# Mutating a minibinder against a RiboL-PSP-HEPN domain-containing protein

The target is a RiboL-PSP-HEPN domain-containing protein from Alphaproteobacteria.

Target sequence: MVEVTLNQLPVHSALTMGKAETLTEFLNSCAAQVDNYIANEAIKAFVLTFDGMFERQLRRWSIEHHVREEDWKKLIKKCINIGSHRLAENKIDDVLIEMHDVANVVRHGDGPSCKKLRTHAPHLWGNPPFDCYDLVPGNVPVSDEIRIQSNDLRRYARAIFRFWGHMDTLPDAALDCSY

Starting binder: DDDDDDDDDDGKFEIIIFLFQFVRNMGNNLLKKFVKIAKEKNDENNLNKLYKGYKDFIKVIKDMFKIILDIIYIIFS

Predicted starting complex, target first:
Amino acid sequence: MVEVTLNQLPVHSALTMGKAETLTEFLNSCAAQVDNYIANEAIKAFVLTFDGMFERQLRRWSIEHHVREEDWKKLIKKCINIGSHRLAENKIDDVLIEMHDVANVVRHGDGPSCKKLRTHAPHLWGNPPFDCYDLVPGNVPVSDEIRIQSNDLRRYARAIFRFWGHMDTLPDAALDCSY
Amino acid sequence: DDDDDDDDDDGKFEIIIFLFQFVRNMGNNLLKKFVKIAKEKNDENNLNKLYKGYKDFIKVIKDMFKIILDIIYIIFS
Repeated sequence: MVEVTLNQLPVHSALTMGKAETLTEFLNSCAAQVDNYIANEAIKAFVLTFDGMFERQLRRWSIEHHVREEDWKKLIKKCINIGSHRLAENKIDDVLIEMHDVANVVRHGDGPSCKKLRTHAPHLWGNPPFDCYDLVPGNVPVSDEIRIQSNDLRRYARAIFRFWGHMDTLPDAALDCSY
Repeated sequence: DDDDDDDDDDGKFEIIIFLFQFVRNMGNNLLKKFVKIAKEKNDENNLNKLYKGYKDFIKVIKDMFKIILDIIYIIFS
């Protein structure tokens, strides 16, 4: 179901390289850049939704297991300590932390979260396709240069699924904790 | 238990796709207005002026998306 919806994300339009020489070429370039910007922003909306969904699930699980913590990063660490050391061994928590940091960058722009994310997940600023460029040169915030790919979204979704696969197999959780 | 996908998560992603199609349509309409103004005022020799107009246009689009992402965050988190 999520995979079908991911396949419906807007895709990039081809962008002609170089300066436009005619009004028609200029307008086609503008339309392609708008399409590409919208596609990049749609992926950001998906990350925000994945992060919010996971946090809601995590906080519900934490109440059921008597974990109290307001800070997200402390919360996931406490839950992992109770749940399964295999999450850390499989680096699932690293992927979920990356997802959360991406969501923070999307929400807040440049800042400490962006600086940390560029260090820990440089591939998000790697070699993105030529998709959006300022036809009139100007400053672009580093956070606006993030490029989240559909495969990153799939990786985040799989990490969420795998996280709950490990956490819900705990004897207490499997027997009766929900509900 | 398993599931707690019981919130309408597919509906949330479908709403996101709908919102982005809506803003794309609005962006296309604004681009058509920009085209009309450019044709009334310029020939091909005025492309440098059109780059400035495009920068202002894309800023409007970016501002609209900042609002949309804030709304998505509020509703879905």

All structures and mutational effects described here are computed, not measured.

## L50F and Y73F

The binder's Leu50 rests against target Phe26, while its Tyr73 lies along target Arg107 and hydrogen-bonds to it. Changing both to phenylalanine is predicted to be severely damaging, and the variant cannot be placed reliably. Crowding at Phe26 or loss of the tyrosine hydroxyl could be responsible. The starting design remains the incumbent.

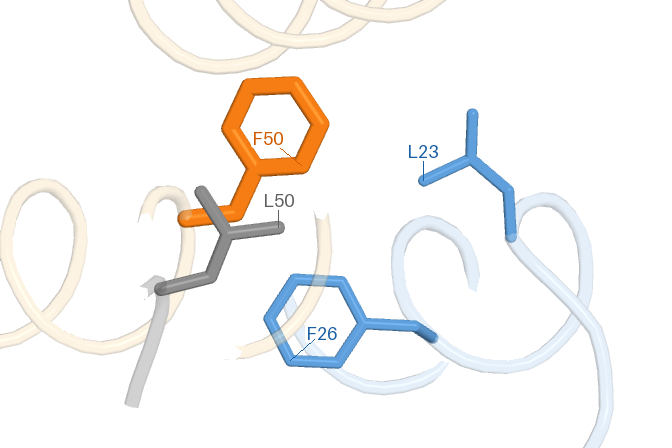
L50F beside target Leu23 and Phe26, with the old side chain gray, the new one orange and target residues blue. The close-ups each come from a single predicted structure, whose polar contacts are dashed; the description keeps to bonds found in a majority of the models.

## L31Y and E44Y

Binder Leu31 sits on target Cys30 and Ala31, and Glu44, in a binder loop, grazes target Leu23. With tyrosine at both positions, predicted affinity is far lower and no dependable pose emerges. A large ring may not fit where leucine lies close to the target helix, though E44Y could also contribute.

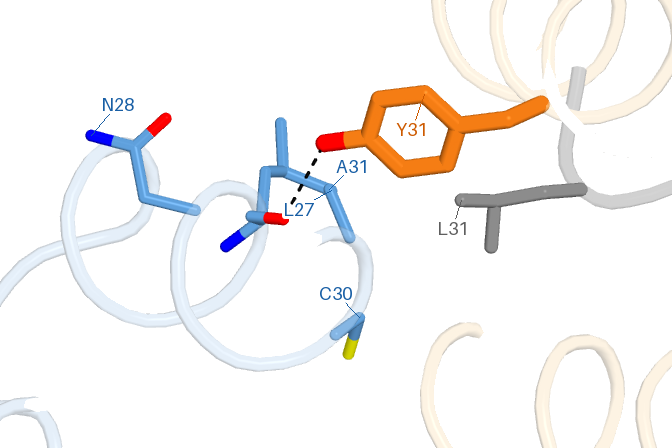
L31Y with target Leu27, Cys30 and Ala31.

## N28K

Asn28, on the binder's first helix, has no steady partner on the target. Lysine here is predicted to be tolerated, with no real gain, so the incumbent stays. The new side chain only brushes target Asp35, apparently too loosely to profit from its charge, while small contacts elsewhere come and go.

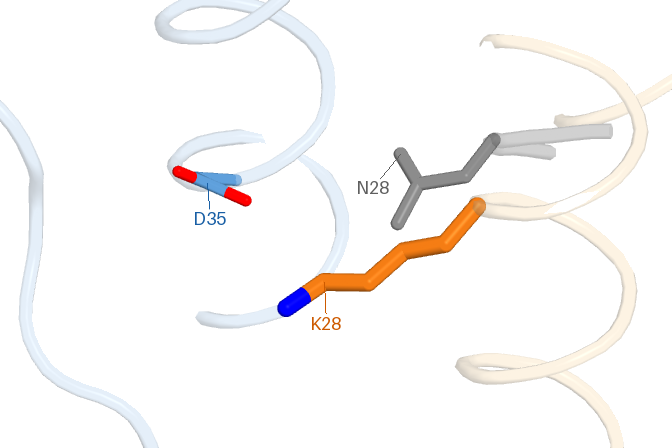
N28K and target Asp35.

## D4M

Asp4, in the binder's acidic N-terminal stretch, likewise lacks a lasting contact. Methionine leaves predicted affinity essentially unchanged and is not kept. It reaches target Trp164 and Asp168, but binder Tyr54 loses touch with target Leu135. Extra contact at this edge seems to be worth little.

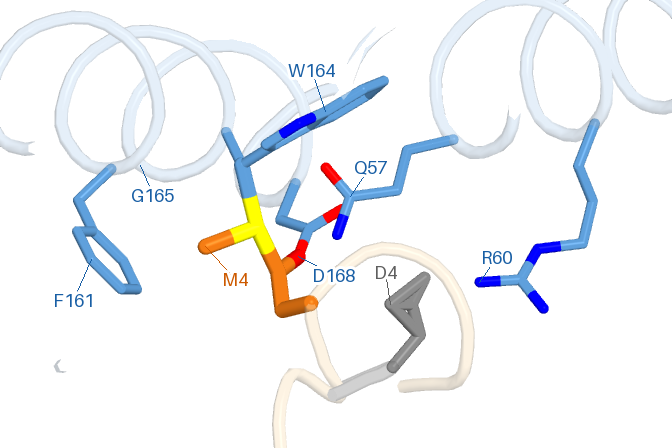
D4M near target Trp164 and Asp168.

## D7W and Y54V

Binder Asp7 makes no consistent contact, whereas Tyr54, on the second helix, touches target Phe26, Cys30 and Leu135 and hydrogen-bonds to Gln33. The variant with tryptophan at 7 and valine at 54 has much lower predicted affinity, and its position is uncertain. Valine has neither the reach nor the hydroxyl of tyrosine, making it the likelier cause, although the mutations are not separated.

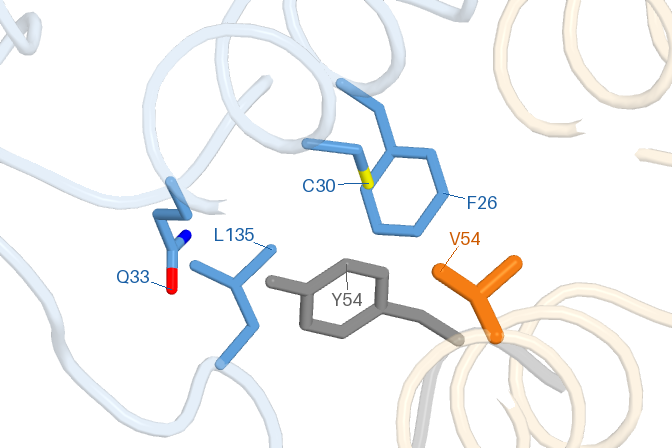
Y54V laid onto the earlier design's pose, with target Phe26, Cys30, Gln33 and Leu135.

## I58M and I72V

Two isoleucines on the binder's second helix only skim the target: Ile58 at Val34, and Ile72 at Ala45 and Thr49. Replacing them with methionine and valine, respectively, is predicted to be advantageous, and this variant becomes the incumbent.

Met58 extends to target Tyr37 and Val72 settles against Ala45, while the first helix gains a contact at Leu27 and sheds some others. A longer side chain at one site and a shorter one at the other may seat the helix better, but neither can take the credit alone.

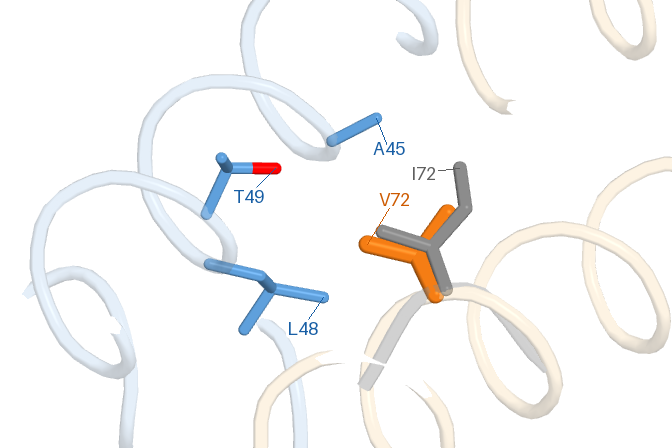
I72V with target Ala45, Leu48 and Thr49.

## D1E, L69V and Y73K

Binder Asp1 lies near the like charge of target Glu64, Leu69 nestles among target Lys44, Ala45 and Leu48, and Tyr73 bonds to Arg107. Mutating them to glutamate, valine and lysine, in that order, is predicted to be very damaging, with no trustworthy pose. Valine may fall short of leucine's niche, and lysine brings a positive charge toward an arginine.

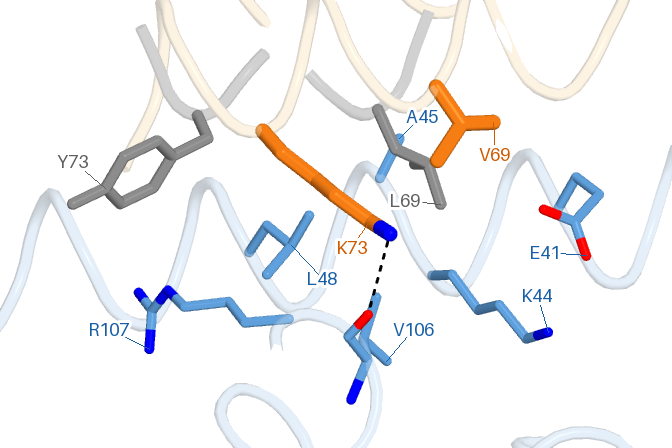
L69V and Y73K with target Lys44, Ala45, Leu48 and Arg107.

## F20E, V35W and M58F

Binder Phe20 covers target Glu41, Ala42 and Ala45, Val35 meets Leu27, and Met58 meets Tyr37. Predicted affinity is far lower when they become glutamate, tryptophan and phenylalanine, and the complex cannot be modelled with confidence. An acid beside Glu41 is a plausible cause, as is tryptophan's bulk at Leu27. The result says little about M58F itself.

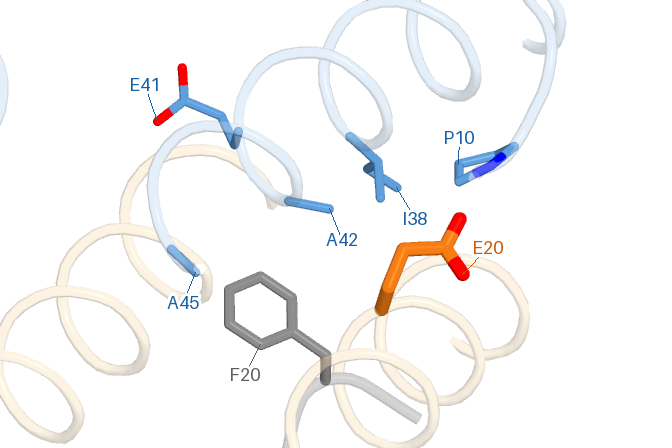
F20E with target Glu41, Ala42 and Ala45.

## Y51D

In the incumbent, Tyr51 leans on target Phe26 and hydrogen-bonds to the backbone of Ala20. Aspartate here is enough by itself to make predicted affinity much lower and leave the binder without a settled position. It is probably too short for either interaction, and it puts a negative charge in the neighborhood of target Asp134.

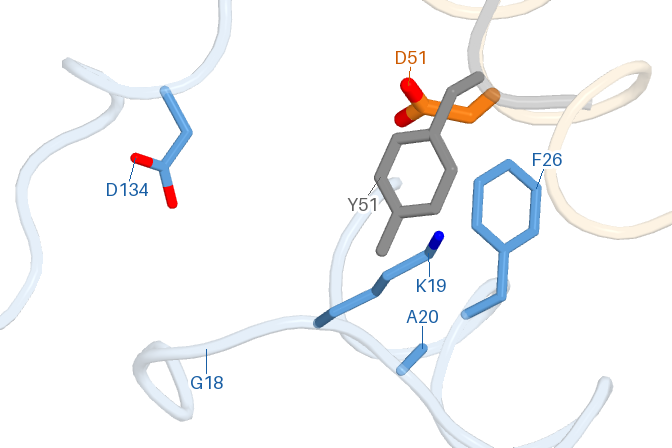
Y51D with target Ala20, Phe26 and Asp134.

## K55N and Y73K

Binder Lys55 makes glancing contact with target Asp134, and Tyr73 still bonds to Arg107. Asparagine at 55 with lysine at 73 is predicted to be damaging, so neither is kept.

Asn55 skims target Asp134 and Val136. Lys73 lies against Leu48 and Arg107 without the hydrogen bond, and binder Leu69 and Val72 both lose contacts. The missing bond and adjacent positive charges could explain this, as could weaker attraction to Asp134. Since this variant retains a pose, Y73K alone probably does not explain the earlier triple mutation's larger loss.

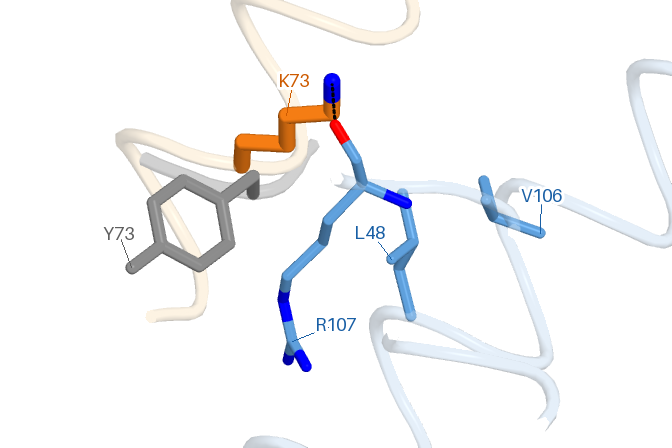
Y73K with target Leu48, Val106 and Arg107.

## K62H

The binder's Lys62 lies across target Tyr37. With histidine in its place, predicted affinity is lower and the incumbent stands. His62 keeps that contact and even adds a hydrogen bond to Tyr37, so the contacts do not explain the loss. Lysine's length or charge may matter.

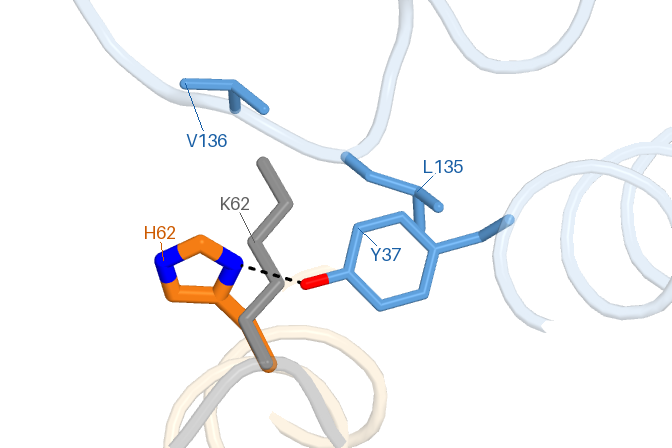
K62H with target Tyr37, Leu135 and Val136.

## N28K with Met58 and Val72

Binder Asn28, still without a steady partner, is again changed to lysine, now in an incumbent carrying I58M and I72V. This time the mutation is predicted to be advantageous and is carried forward.

Lys28 forms a salt bridge with target Asp35, and binder Phe20, Leu31 and Leu47 gain contacts with Ile38, Val34 and Phe26, respectively. The intervening mutations may have shifted the binder enough for the charges to pair, a reminder that a mutation's effect can depend on its background.

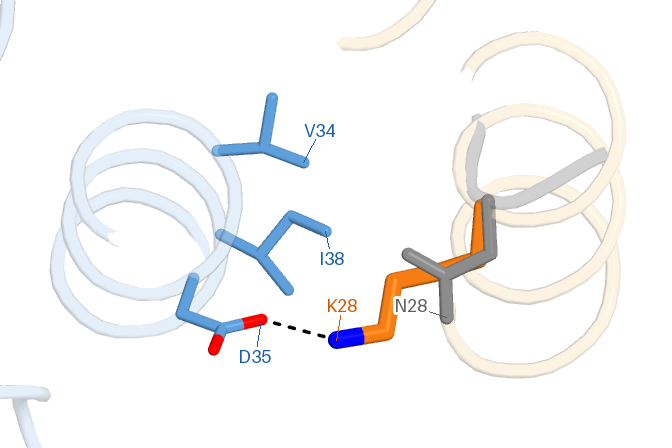
N28K with target Val34, Asp35 and Ile38.

## F34E and L69Y

Binder Phe34 is another partner of target Phe26, and Leu69 occupies its niche at Lys44, Ala45 and Leu48. Glutamate at 34 with tyrosine at 69 is predicted to be highly damaging, and no reliable pose is found. Either could be at fault: one sets a charge against an aromatic ring, and the other may overfill the niche.

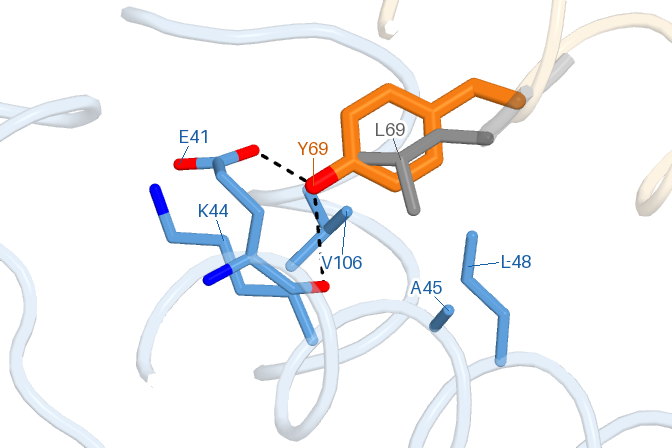
L69Y with target Lys44, Ala45 and Leu48.

## L50M, Y54I and L69N

Binder Leu50 and Tyr54 both touch target Phe26, and Tyr54 also meets Val34 and Leu135 and hydrogen-bonds to Gln33 and the Cys30 backbone. Leu69 sits farther along the helix, against target Leu48 and its neighbors. Substituting methionine, isoleucine and asparagine gives far lower predicted affinity and an uncertain placement. Isoleucine cannot make those hydrogen bonds and asparagine is a poor nonpolar filler, but their shares of the loss are unknown.

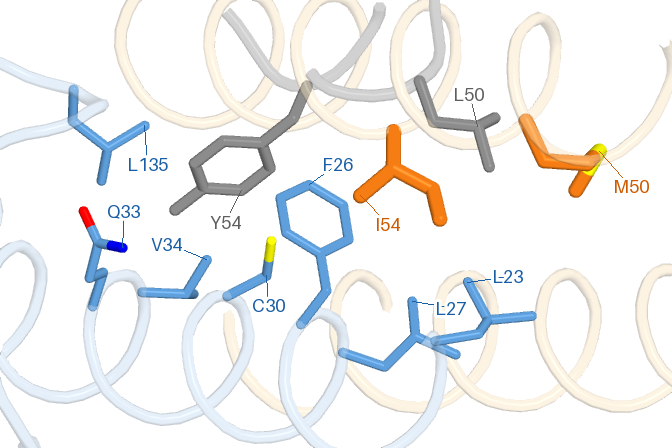
Y54I and L50M with target Phe26, Cys30, Gln33, Val34 and Leu135.

## F13L, M58F and F76L

Binder Phe13 contacts target Phe46 and Thr49, Met58 contacts Tyr37, and Phe76 lies over Thr49, Gly52 and Met53. Leucine at 13 and 76 with phenylalanine at 58 makes predicted affinity higher, giving a new incumbent.

Leu13 touches target Val2 and Phe46, Leu76 keeps Thr49 and Gly52, and Phe58 spreads across Gln33, Val34 and Tyr37. Binder Ile16 and Ile17 also pick up Thr49 and Phe46. Less bulk at one end may allow a closer approach while the new ring fills space in the middle, though no mutation is isolated. The earlier loss with M58F therefore more likely came from F20E or V35W.

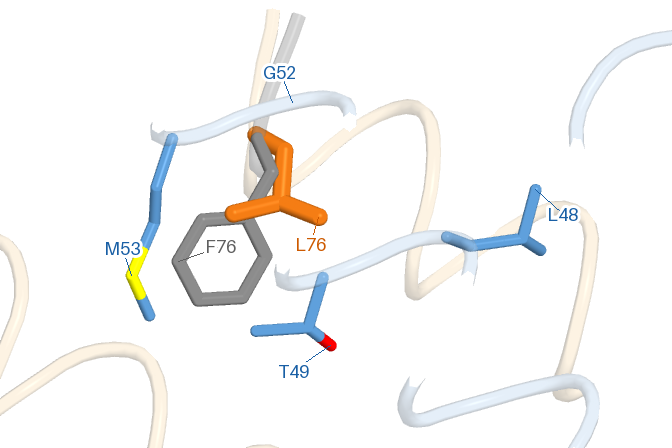
F76L with target Thr49, Gly52 and Met53.

## L69Q

Binder Leu69, still against target Lys44, Ala45 and Leu48, now changes alone, to glutamine. Predicted affinity is much lower, and leucine stays. Gln69 hydrogen-bonds to the backbone of target Val106 but gives up leucine's packing, and contacts shift along both binder helices. Together with the valine, tyrosine and asparagine variants, this suggests that the site needs both leucine's shape and its nonpolar character.

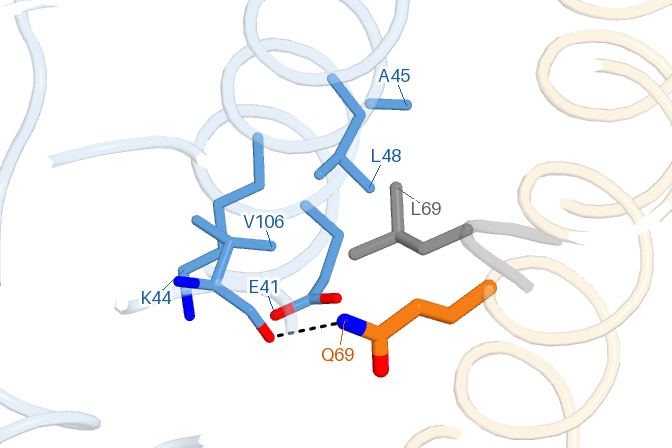
L69Q with target Lys44, Ala45, Leu48 and Val106.

## D10P and Y51R

Binder Asp10 has no stable contact in the incumbent, while Tyr51 touches target Gly18, Phe26, Leu135 and Val136. Proline at 10 with arginine at 51 is predicted to be tolerated, but offers no gain and is not adopted.

Pro10 also stays clear of the target. Arg51 reaches Phe26 and hydrogen-bonds to the Ala20 backbone, although binder Lys62 loses a salt bridge to target Asp134. Arginine's length probably lets it stand in for tyrosine where aspartate cannot.

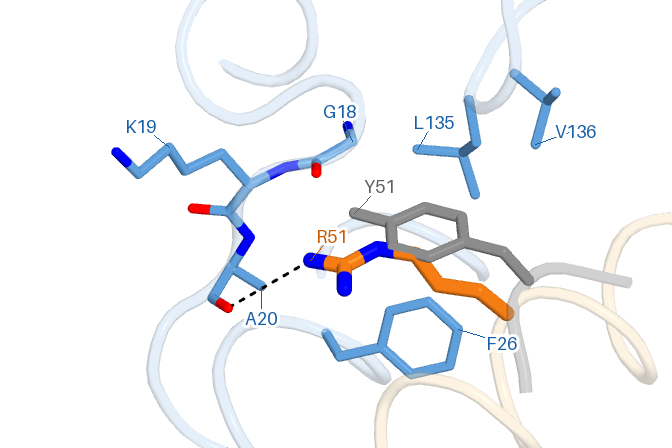
Y51R with target Ala20, Phe26, Leu135 and Val136.

## The final design

The best design carries F13L, N28K, I58F, I72V and F76L. Its predicted affinity is far higher than that of the starting binder, and its interface is modelled with confidence.

Final binder: DDDDDDDDDDGKLEIIIFLFQFVRNMGKNLLKKFVKIAKEKNDENNLNKLYKGYKDFFKVIKDMFKIILDIVYIILS

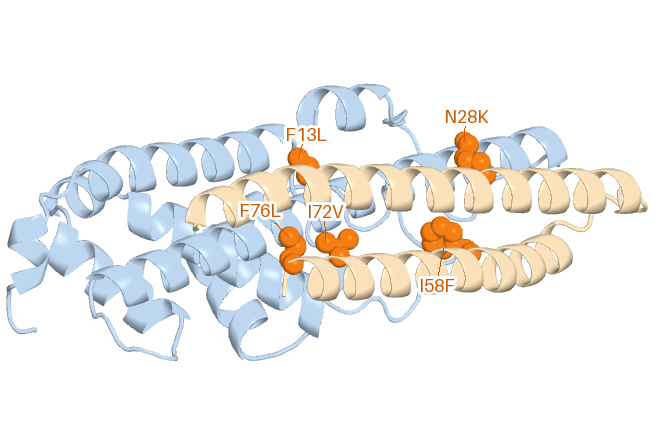
The final complex, with the target pale blue, the binder pale orange and side chains that differ from the start as orange spheres.

## What this target wants from a binder

The predictions favor two helices presenting closely fitted nonpolar side chains along the target's surface from Phe26 to Met53. Binder Phe34, Leu50, Tyr51 and Tyr54 gather around target Phe26, with Tyr54 also bonding to Gln33 and Cys30. Position 51 appears to need a long side chain, tyrosine or arginine, and not aspartate. In the middle, binder Phe20, Phe58 and Phe65 cover the stretch around target Tyr37 and Ile38. Leucine is strongly favored at 69, and the modest bulk of Leu13, Val72 and Leu76 suits that end, though those changes are only seen in combinations.

Among polar contacts, the predictions favor binder Lys28 paired with target Asp35, lysine over histidine at 62, and Tyr73 against target Arg107. They argue against trading good packing for a hydrogen bond and, less conclusively, against acids at binder positions 20 and 34 or larger rings at 31, 35 and 50. The N-terminal changes tried show no predicted benefit.